# Reshaping a minibinder's interface with shikimate kinase

Shikimate kinase is an enzyme that phosphorylates shikimate on the pathway to the aromatic amino acids. The site considered here spans several of its helices and loops, where leucine-rich patches lie among polar and charged side chains.

Target sequence: MKNIVLIGMPSAGKSTVGVIIAKNLGMDFIDTDVLIQTRHGRLLQDILNTQGAGGFLEKEEEAILSLACQNTVIATGGSAVYSEKAMKHLKEDGIVIYLYITMKTVNKRLRNLKTRGVVLSKGQTLEDLYREREPLYEKYADIKLDCSNNSIEDTLEAVHCQLASLS

The binder is a helical miniprotein of 88 residues.

Starting sequence: LHISVPALRRLYDELKEYVEDLREDEDVNNVEMEYGIAELAGEVLFFIQLAKDQSPGNEEVERIHREYERLYRDFERIRRRRARRRRQ

The two are predicted to dock like this:
Amino acid sequence: MKNIVLIGMPSAGKSTVGVIIAKNLGMDFIDTDVLIQTRHGRLLQDILNTQGAGGFLEKEEEAILSLACQNTVIATGGSAVYSEKAMKHLKEDGIVIYLYITMKTVNKRLRNLKTRGVVLSKGQTLEDLYREREPLYEKYADIKLDCSNNSIEDTLEAVHCQLASLS
Amino acid sequence: LHISVPALRRLYDELKEYVEDLREDEDVNNVEMEYGIAELAGEVLFFIQLAKDQSPGNEEVERIHREYERLYRDFERIRRRRARRRRQ
């Protein structure tokens, strides 16, 4: 069975949804951020602070290129899409799923709106990051799933239907 | 790939607001909020480092980085406190 590769914004739930997908489809699970950490024996925060953004991107690319797995759900970091080599490698043996969520849902997940009676105009800069990355997510995605209002069961059904249609 | 220093400041300020919201959140079982903020914190640090590469020695970027380090330690403290309360 091909791999399932999850891409998307911070707060899209790639690792959480990914573990659930793996469990329900009888697949292994890899989080590329964890892979980077275990390969180097260091936390991502430390890698970023000592190697910079460029060094981190190189290590992320190297970690992804090292993958030779099958029947695995691979949750990626938000920056994986910046590497054309990594994304081509992932697409060769995997189906890339863009887990899409609205900015409204991102704000809901990142903030406790019940304790604040304030008109929220927040997320402007996060929205700018989203707008810059969206073309890359769409470029590499085989499937775009809207996860904002879907249950996990709806997401699993959509994944099953898409996998059956691609066989 | 580029970020302006004003945009970096705004991105950091947004992260700070999310961490303060978590500090005040009494629903300690809202782990989705914790995971989302952790992911955003990683993104902010990536852009801090990108800005350092683009403008070495920039004082505002260095100030944002020091503020980020304090905020991130505070965030980890908040998460540990919430985890202890979940076990009660």
């Amino acid at each position: 069975m091909k791999n399932i590769v999850l891409i998307g914004m911070p707060s899209a739930g790639k690792s959480t949804v990914g573990v659930i997908i793996a469990k329900n489809l009888g697949m292994d699970f890899i989080d590329t951020d964890v892979l980077i950490q275990t390969r180097h024996g260091r936390l991502l925060q430390d890698i970023l602070n000592t190697q910079g953004a460029g060094g981190f991107l190189e290590k992320e690319e190297e970690a992804i290129l090292s993958l030779a797995c099958q029947n695995t759900v691979i949750a990626t970091g938000g920056s994986a899409v910046y590497s054309e080599k990594a994304m081509k490698h992932l697409k060769e043996d995997g189906i890339v799923i863009y887990l899409y969520i609205t900015m409204k849902t991102v704000n809901k997940r990142l903030r406790n709106l019940k304790t604040r009676g304030v008109v929220l105009s927040k997320g402007q800069t996060l929205e700018d990051l989203y707008r810059e990355r969206e073309p890359l997510y769409e470029k590499y995605a085989d499937i775009k799933l809207d996860c904002s209002n879907n249950s996990i069961e709806d997401t699993l059904e959509a994944v099953h239907c898409q996998l059956a249609s691609l066989s | 790939l580029h970020i302006s220093v004003p945009a970096l400041r705004r991105l950091y300020d947004e992260l700070k607001e999310y961490v303060e919201d978590l500090r005040e959140d009494e629903d300690v079982n809202n782990v989705e909020m914790e995971y989302g903020i952790a992911e955003l914190a990683g993104e902010v640090l990536f852009f801090i480092q990108l800005a350092k590469d683009q403008s070495p020695g920039n004082e505002e970027v260095e100030r944002i980085h020091r503020e980020y380090e304090r905020l991130y330690r505070d965030f980890e403290r908040i998460r540990r406190r919430r985890a202890r309360r979940r076990r009660q």

At the outset, binder helix 1 lies along the target's Asn107 to Arg111 and Lys122 to Leu126. Helix 2 reaches from the target's Arg109, past Pro10, to a patch around Leu48 and Ala53, while helix 3 meets the target's Gln45 and Asn49.

All structures and binding effects here are computed, not measured, and may be mistaken. Each variant is compared with the baseline, meaning the best design so far.

## Helices 1 and 2 across the site

The first variant changes aspartate 53 to valine in binder helix 2, and predicted affinity holds about level. The aspartate only grazes the target's Ala53 and Gly54, and valine finds no lasting contact, so there seems to be little to lose. The baseline keeps Asp53.

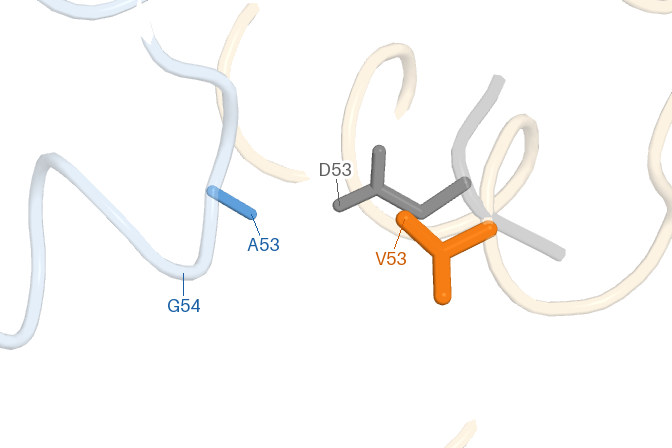
Aspartate 53 to valine beside target Ala53 and Gly54, with the old side chain in gray, the new one in orange and target residues in blue. In every panel, a dashed line is a polar contact in that particular model; the discussion ignores those that don't recur across predictions.

Swapping tyrosine 18 to tryptophan and aspartate 21 to glutamate, both in helix 1, leaves the ranking much the same. Tryptophan still rests against the target's Leu110 but lacks the tyrosine's hydrogen bond to Asn107, and glutamate gives up the salt bridge to the target's Arg111. Neighboring polar contacts also disappear, so the contacts do not explain the even result. Neither swap is kept.

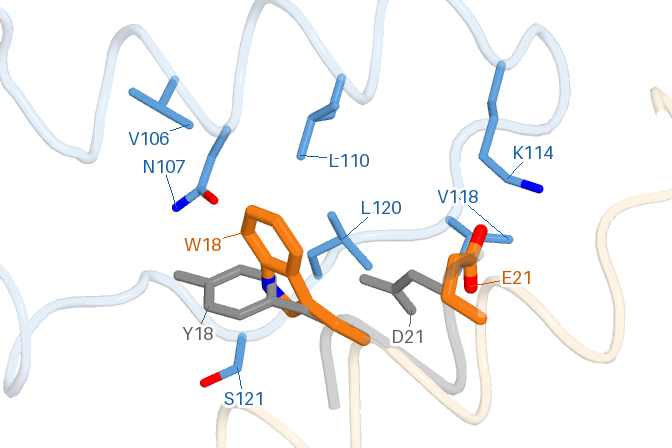
Tyrosine 18 to tryptophan and aspartate 21 to glutamate, with target residues including Asn107, Leu110 and Leu120.

With isoleucine 37 to serine in helix 2, the design ranks worse. Both side chains merely brush the target's Leu110, although the binder's Glu17 loses its salt bridge to the target's Lys122. A small polar residue may support the binder's helical packing less well, and Ile37 stays.

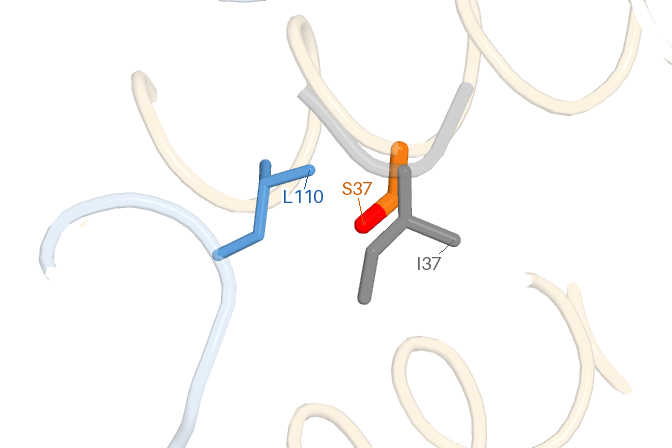
Isoleucine 37 to serine near target Leu110.

Predicted affinity falls sharply when helix 2 takes glutamate 32 to aspartate together with glycine 36 to glutamine. In the baseline, Glu32 forms a salt bridge with the target's Arg109, and Gly36 sits just within reach of the target's Ser11 and Leu110. The variant cannot be placed reliably on the target and is dropped. A shorter acid might miss its partner, or glutamine might crowd a tight space, but these effects cannot be separated.

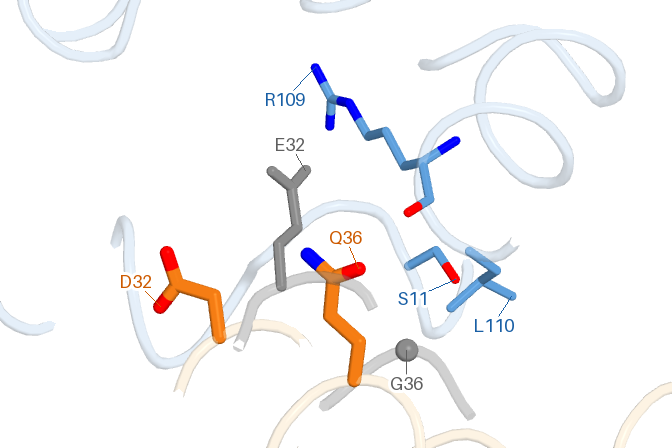
Glutamate 32 to aspartate and glycine 36 to glutamine, with target Ser11, Arg109 and Leu110.

Combining tyrosine 18 to glutamate in helix 1 with tyrosine 72 to leucine in helix 3 is expected to give a much weaker binder. Tyr18 ordinarily engages the target's Asn107, Leu110 and Arg111, while Tyr72 lies against the target's Gln45. No trustworthy bound arrangement emerges, so the loss of aromatic surface is only a plausible cause. Both tyrosines remain.

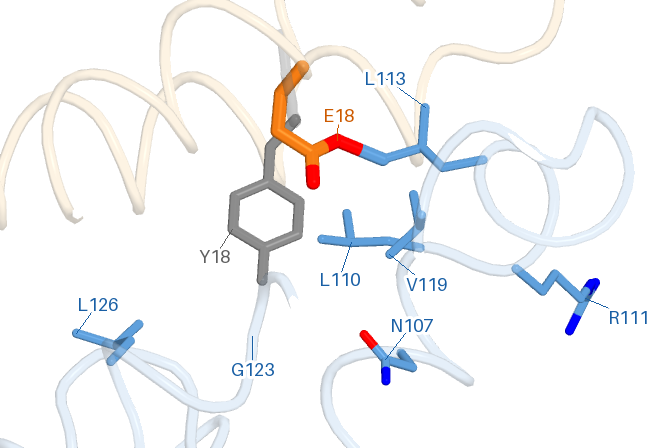
Tyrosine 18 to glutamate, with target residues including Asn107, Leu110 and Arg111.

A single swap in helix 1, glutamate 14 to aspartate, ranks far worse. Glu14 hydrogen-bonds to the target backbone at Gln124, Thr125 and Leu126, whereas the variant's binding position is uncertain. Aspartate has the same charge but is one methylene shorter, which suggests that reach matters here. The baseline retains glutamate.

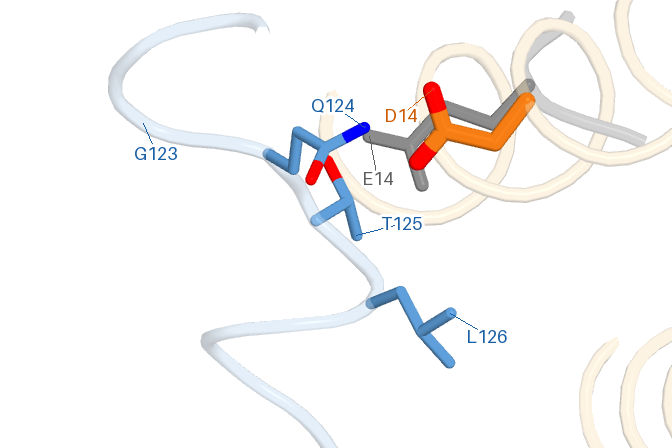
Glutamate 14 to aspartate beside target Gly123, Gln124, Thr125 and Leu126.

## Around the target's Leu126, Leu48 and Thr16

Changing leucine 11 to phenylalanine in helix 1 and phenylalanine 47 to histidine in helix 2 raises predicted affinity. Leucine contacts only the target's Thr125, while the larger ring also reaches Leu126. His47 touches the target's Leu129 more lightly than phenylalanine does and skims Arg133, and the binder's Glu17 loses its bridge to the target's Lys122. The added nonpolar contact at position 11 may outweigh these losses, though neither swap is tested alone. Both enter the baseline.

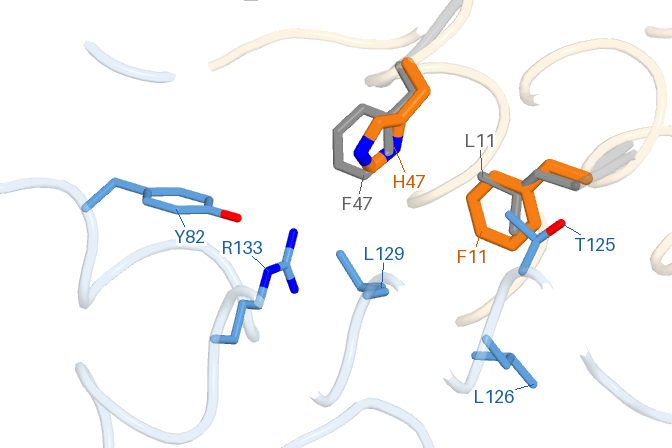
Leucine 11 to phenylalanine and phenylalanine 47 to histidine, with target residues including Thr125, Leu126, Leu129 and Arg133.

The variant carrying leucine 45 to valine in helix 2 ranks worse. Leucine spans the target's Gln45, Leu48 and Asn49, but valine reaches only Leu48. The shorter side chain probably covers too little of this patch, so Leu45 stays.

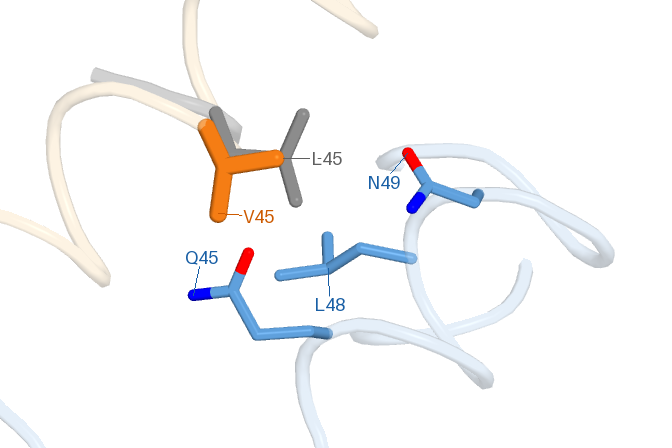
Leucine 45 to valine against target Gln45, Leu48 and Asn49.

Tyrosine 35 to lysine, also in helix 2, is expected to make a stronger binder. Tyrosine has no persistent target contact and lysine only grazes the target's Thr16, so local contacts explain little. Elsewhere, the binder's Asp21 gains a salt bridge to the target's Arg116, and its Tyr18 and the backbone of its Ala7 gain hydrogen bonds to the target's Gln124 and Thr125, respectively. The binder's Glu14 gives up some contacts, consistent with a small shift in seating. Lys35 is carried forward.

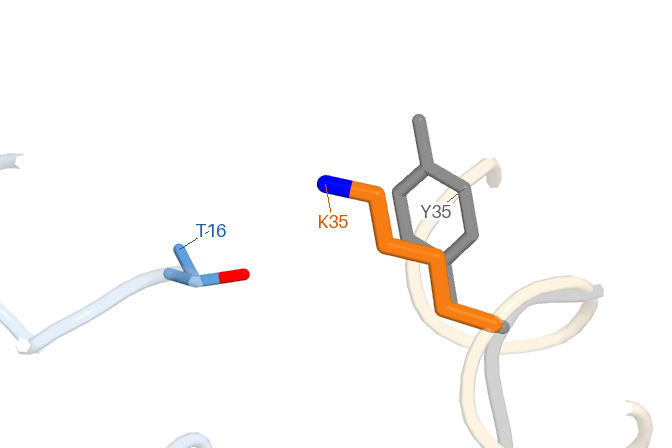
Tyrosine 35 to lysine near target Thr16.

## Helix 3 and the target's Gln45 and Asn49

Predicted affinity falls with tyrosine 72 to serine in helix 3. The ring lies against the target's Gln45, which serine scarcely reaches. Helix 1 also loses hydrogen bonds to the target's Gln124 and Thr125, hinting that the ring helps position the whole binder. The swap is discarded.

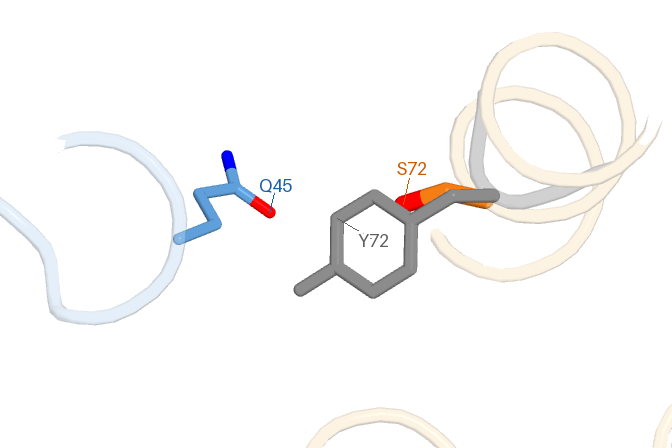
Tyrosine 72 to serine beside target Gln45.

Pairing alanine 7 to serine in helix 1 with histidine 65 to threonine in helix 3 gives a design that ranks worse. Position 7 loses its backbone hydrogen bond to the target's Thr125, and threonine, perhaps too short, does not reproduce the histidine's bond to the target's Asn49. Either loss could matter, and new contacts from the binder's Glu14 and Glu17 apparently do not compensate. The baseline is unchanged.

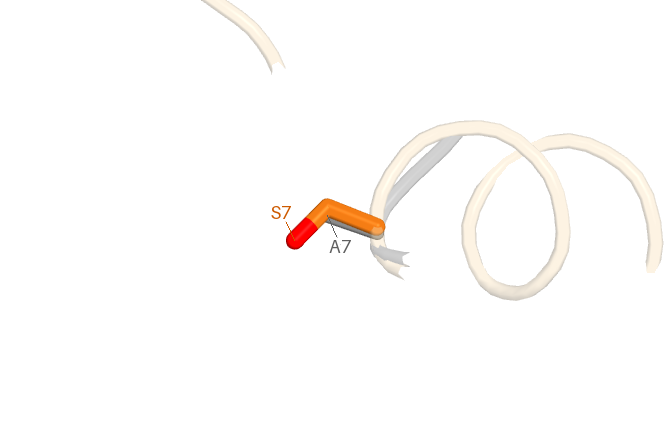
Alanine 7 to serine, with no target residue near enough to be shown.

A variant with methionine 33 to isoleucine in helix 2 and tyrosine 72 to lysine in helix 3 is expected to be a weaker binder. Isoleucine meets the same target residues as methionine: Leu110, Arg111 and Asn112. Lysine replaces ring packing with a hydrogen bond to the target's Gln45, while the binder's Tyr68 loses its own bond there. This fits a preference for a ring at 72, although isoleucine may share responsibility. Neither is adopted.

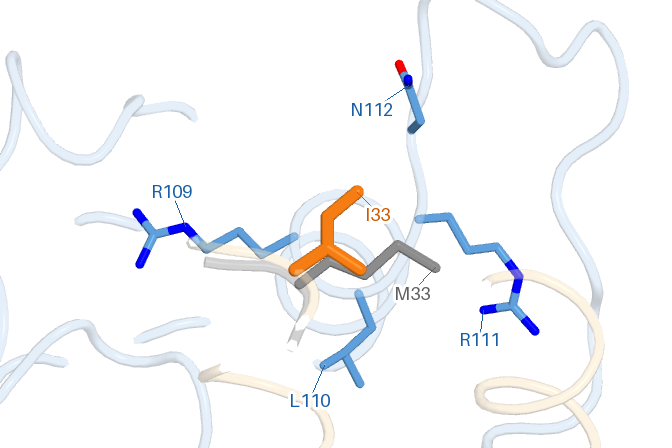
Methionine 33 to isoleucine, with target Arg109, Leu110, Arg111 and Asn112.

Swapping leucine 45 to phenylalanine in helix 2 lowers predicted affinity. The ring still covers the target's Gln45, Leu48 and Asn49, but the binder's His65 loses its hydrogen bond to this patch and Tyr68 loses its packing there. Taken with the valine result, this suggests that leucine is large enough to fill the space without disturbing helix 3. It stays in the baseline.

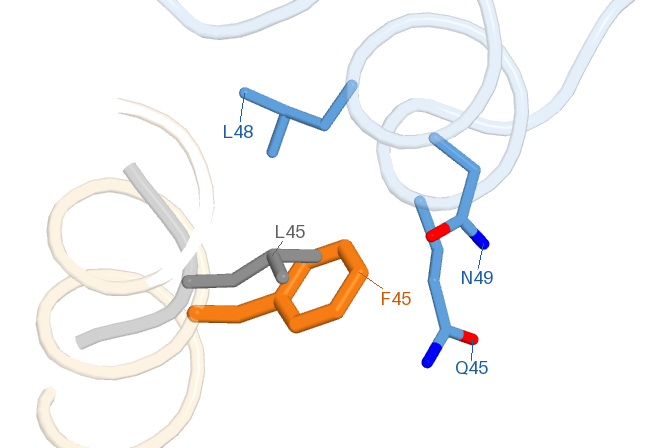
Leucine 45 to phenylalanine against target Gln45, Leu48 and Asn49.

## The edges of the interface

Predicted affinity rises with alanine 7 to arginine in helix 1 and aspartate 53 to glutamate in helix 2. Arg7 keeps the backbone hydrogen bond to the target's Thr125 and adds salt bridges to the acidic Asp128 and Glu132. Where Asp53 has no stable contact, Glu53 leans on the target's Ala53 and hydrogen-bonds to the backbone of Ala53 and Gly54. Glutamate plausibly supplies reach that aspartate lacks and polarity that valine lacks. The gain belongs to the pair, and both join the baseline.

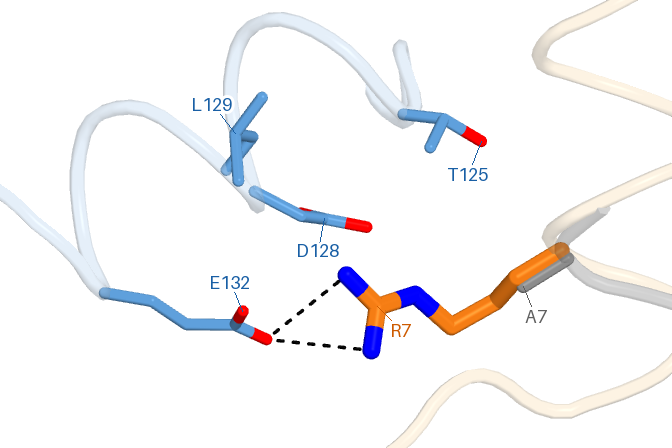
Alanine 7 to arginine, with target Thr125, Asp128, Leu129 and Glu132.

With aspartate 21 to glutamate in helix 1 and glutamate 32 to glutamine in helix 2, the design ranks worse. Glu21 trades salt bridges with the target's Arg111 and Arg116 for a hydrogen bond to Thr115. Glu32, which in this baseline hydrogen-bonds to the target's Thr16, gives way to a neutral amide resting against the target's Arg109. Lost charge pairing may contribute, but the earlier variant containing Glu21 ranks about level, so that swap cannot take the blame alone. Both are set aside.

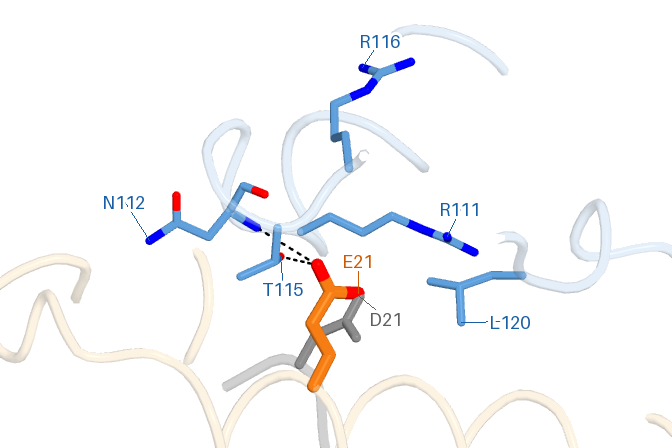
Aspartate 21 to glutamate, with target residues including Arg111, Thr115 and Arg116.

Leucine 1 to tyrosine at the binder's N-terminus, combined with tyrosine 72 to asparagine in helix 3, ranks far worse. Either residue at position 1 contacts the target's Tyr82. Asparagine exchanges packing for a hydrogen bond to the target's Gln45, and helix 1 loses the bonds from Arg7 and Tyr18 to the target's Thr125 and Gln124. Removing the ring may again be costly, though the contacts do not explain the size of the drop. Neither swap is kept.

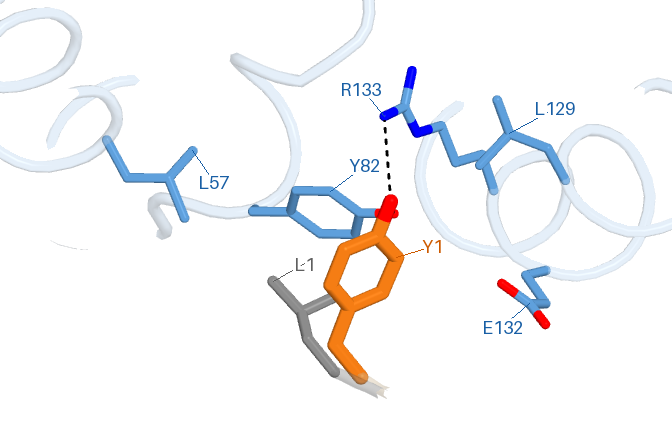
Leucine 1 to tyrosine, with target residues including Leu57, Tyr82 and Leu129.

## The interface as a whole

The best design carries Arg7, Phe11, Lys35, His47 and Glu53. It ranks far better than the start, and its interface is modelled with confidence.

Final sequence: LHISVPRLRRFYDELKEYVEDLREDEDVNNVEMEKGIAELAGEVLFHIQLAKEQSPGNEEVERIHREYERLYRDFERIRRRRARRRRQ

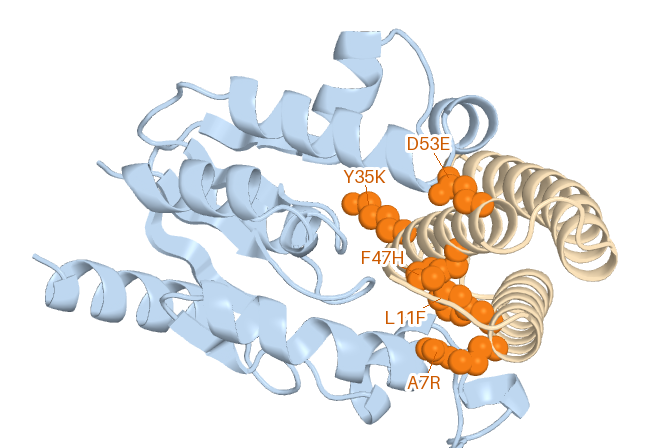
The final complex, with the target in pale blue, the binder in pale orange and side chains that differ from the start as orange spheres.

On binder helix 1, the predictions favor a full-length glutamate at 14 to reach the target backbone around Thr125. With less direct support, they favor a long positive side chain at 7 facing the target's Asp128 and Glu132, an aromatic ring at 11 against the target's Leu126, and another at 18 against its Leu110.

On helices 2 and 3, they favor a medium-sized hydrophobe, leucine, at 45 and a tyrosine ring at 72, both meeting the target near Gln45. Isoleucine at 37 and lysine at 35 are preferred despite little direct contact. Glutamate at 53 and histidine at 65 offer hydrogen bonds to the target between Asn49 and Gly54, though the evidence for them, as for His47, comes from paired swaps.

The predictions argue against shortening the binder's Glu14, making Leu45 smaller or bulkier, putting serine at 37 or removing the ring at 72, and they advise caution with Asp21, Glu32 and Gly36. Overall, they favor side chains whose length suits the target as well as their chemistry does.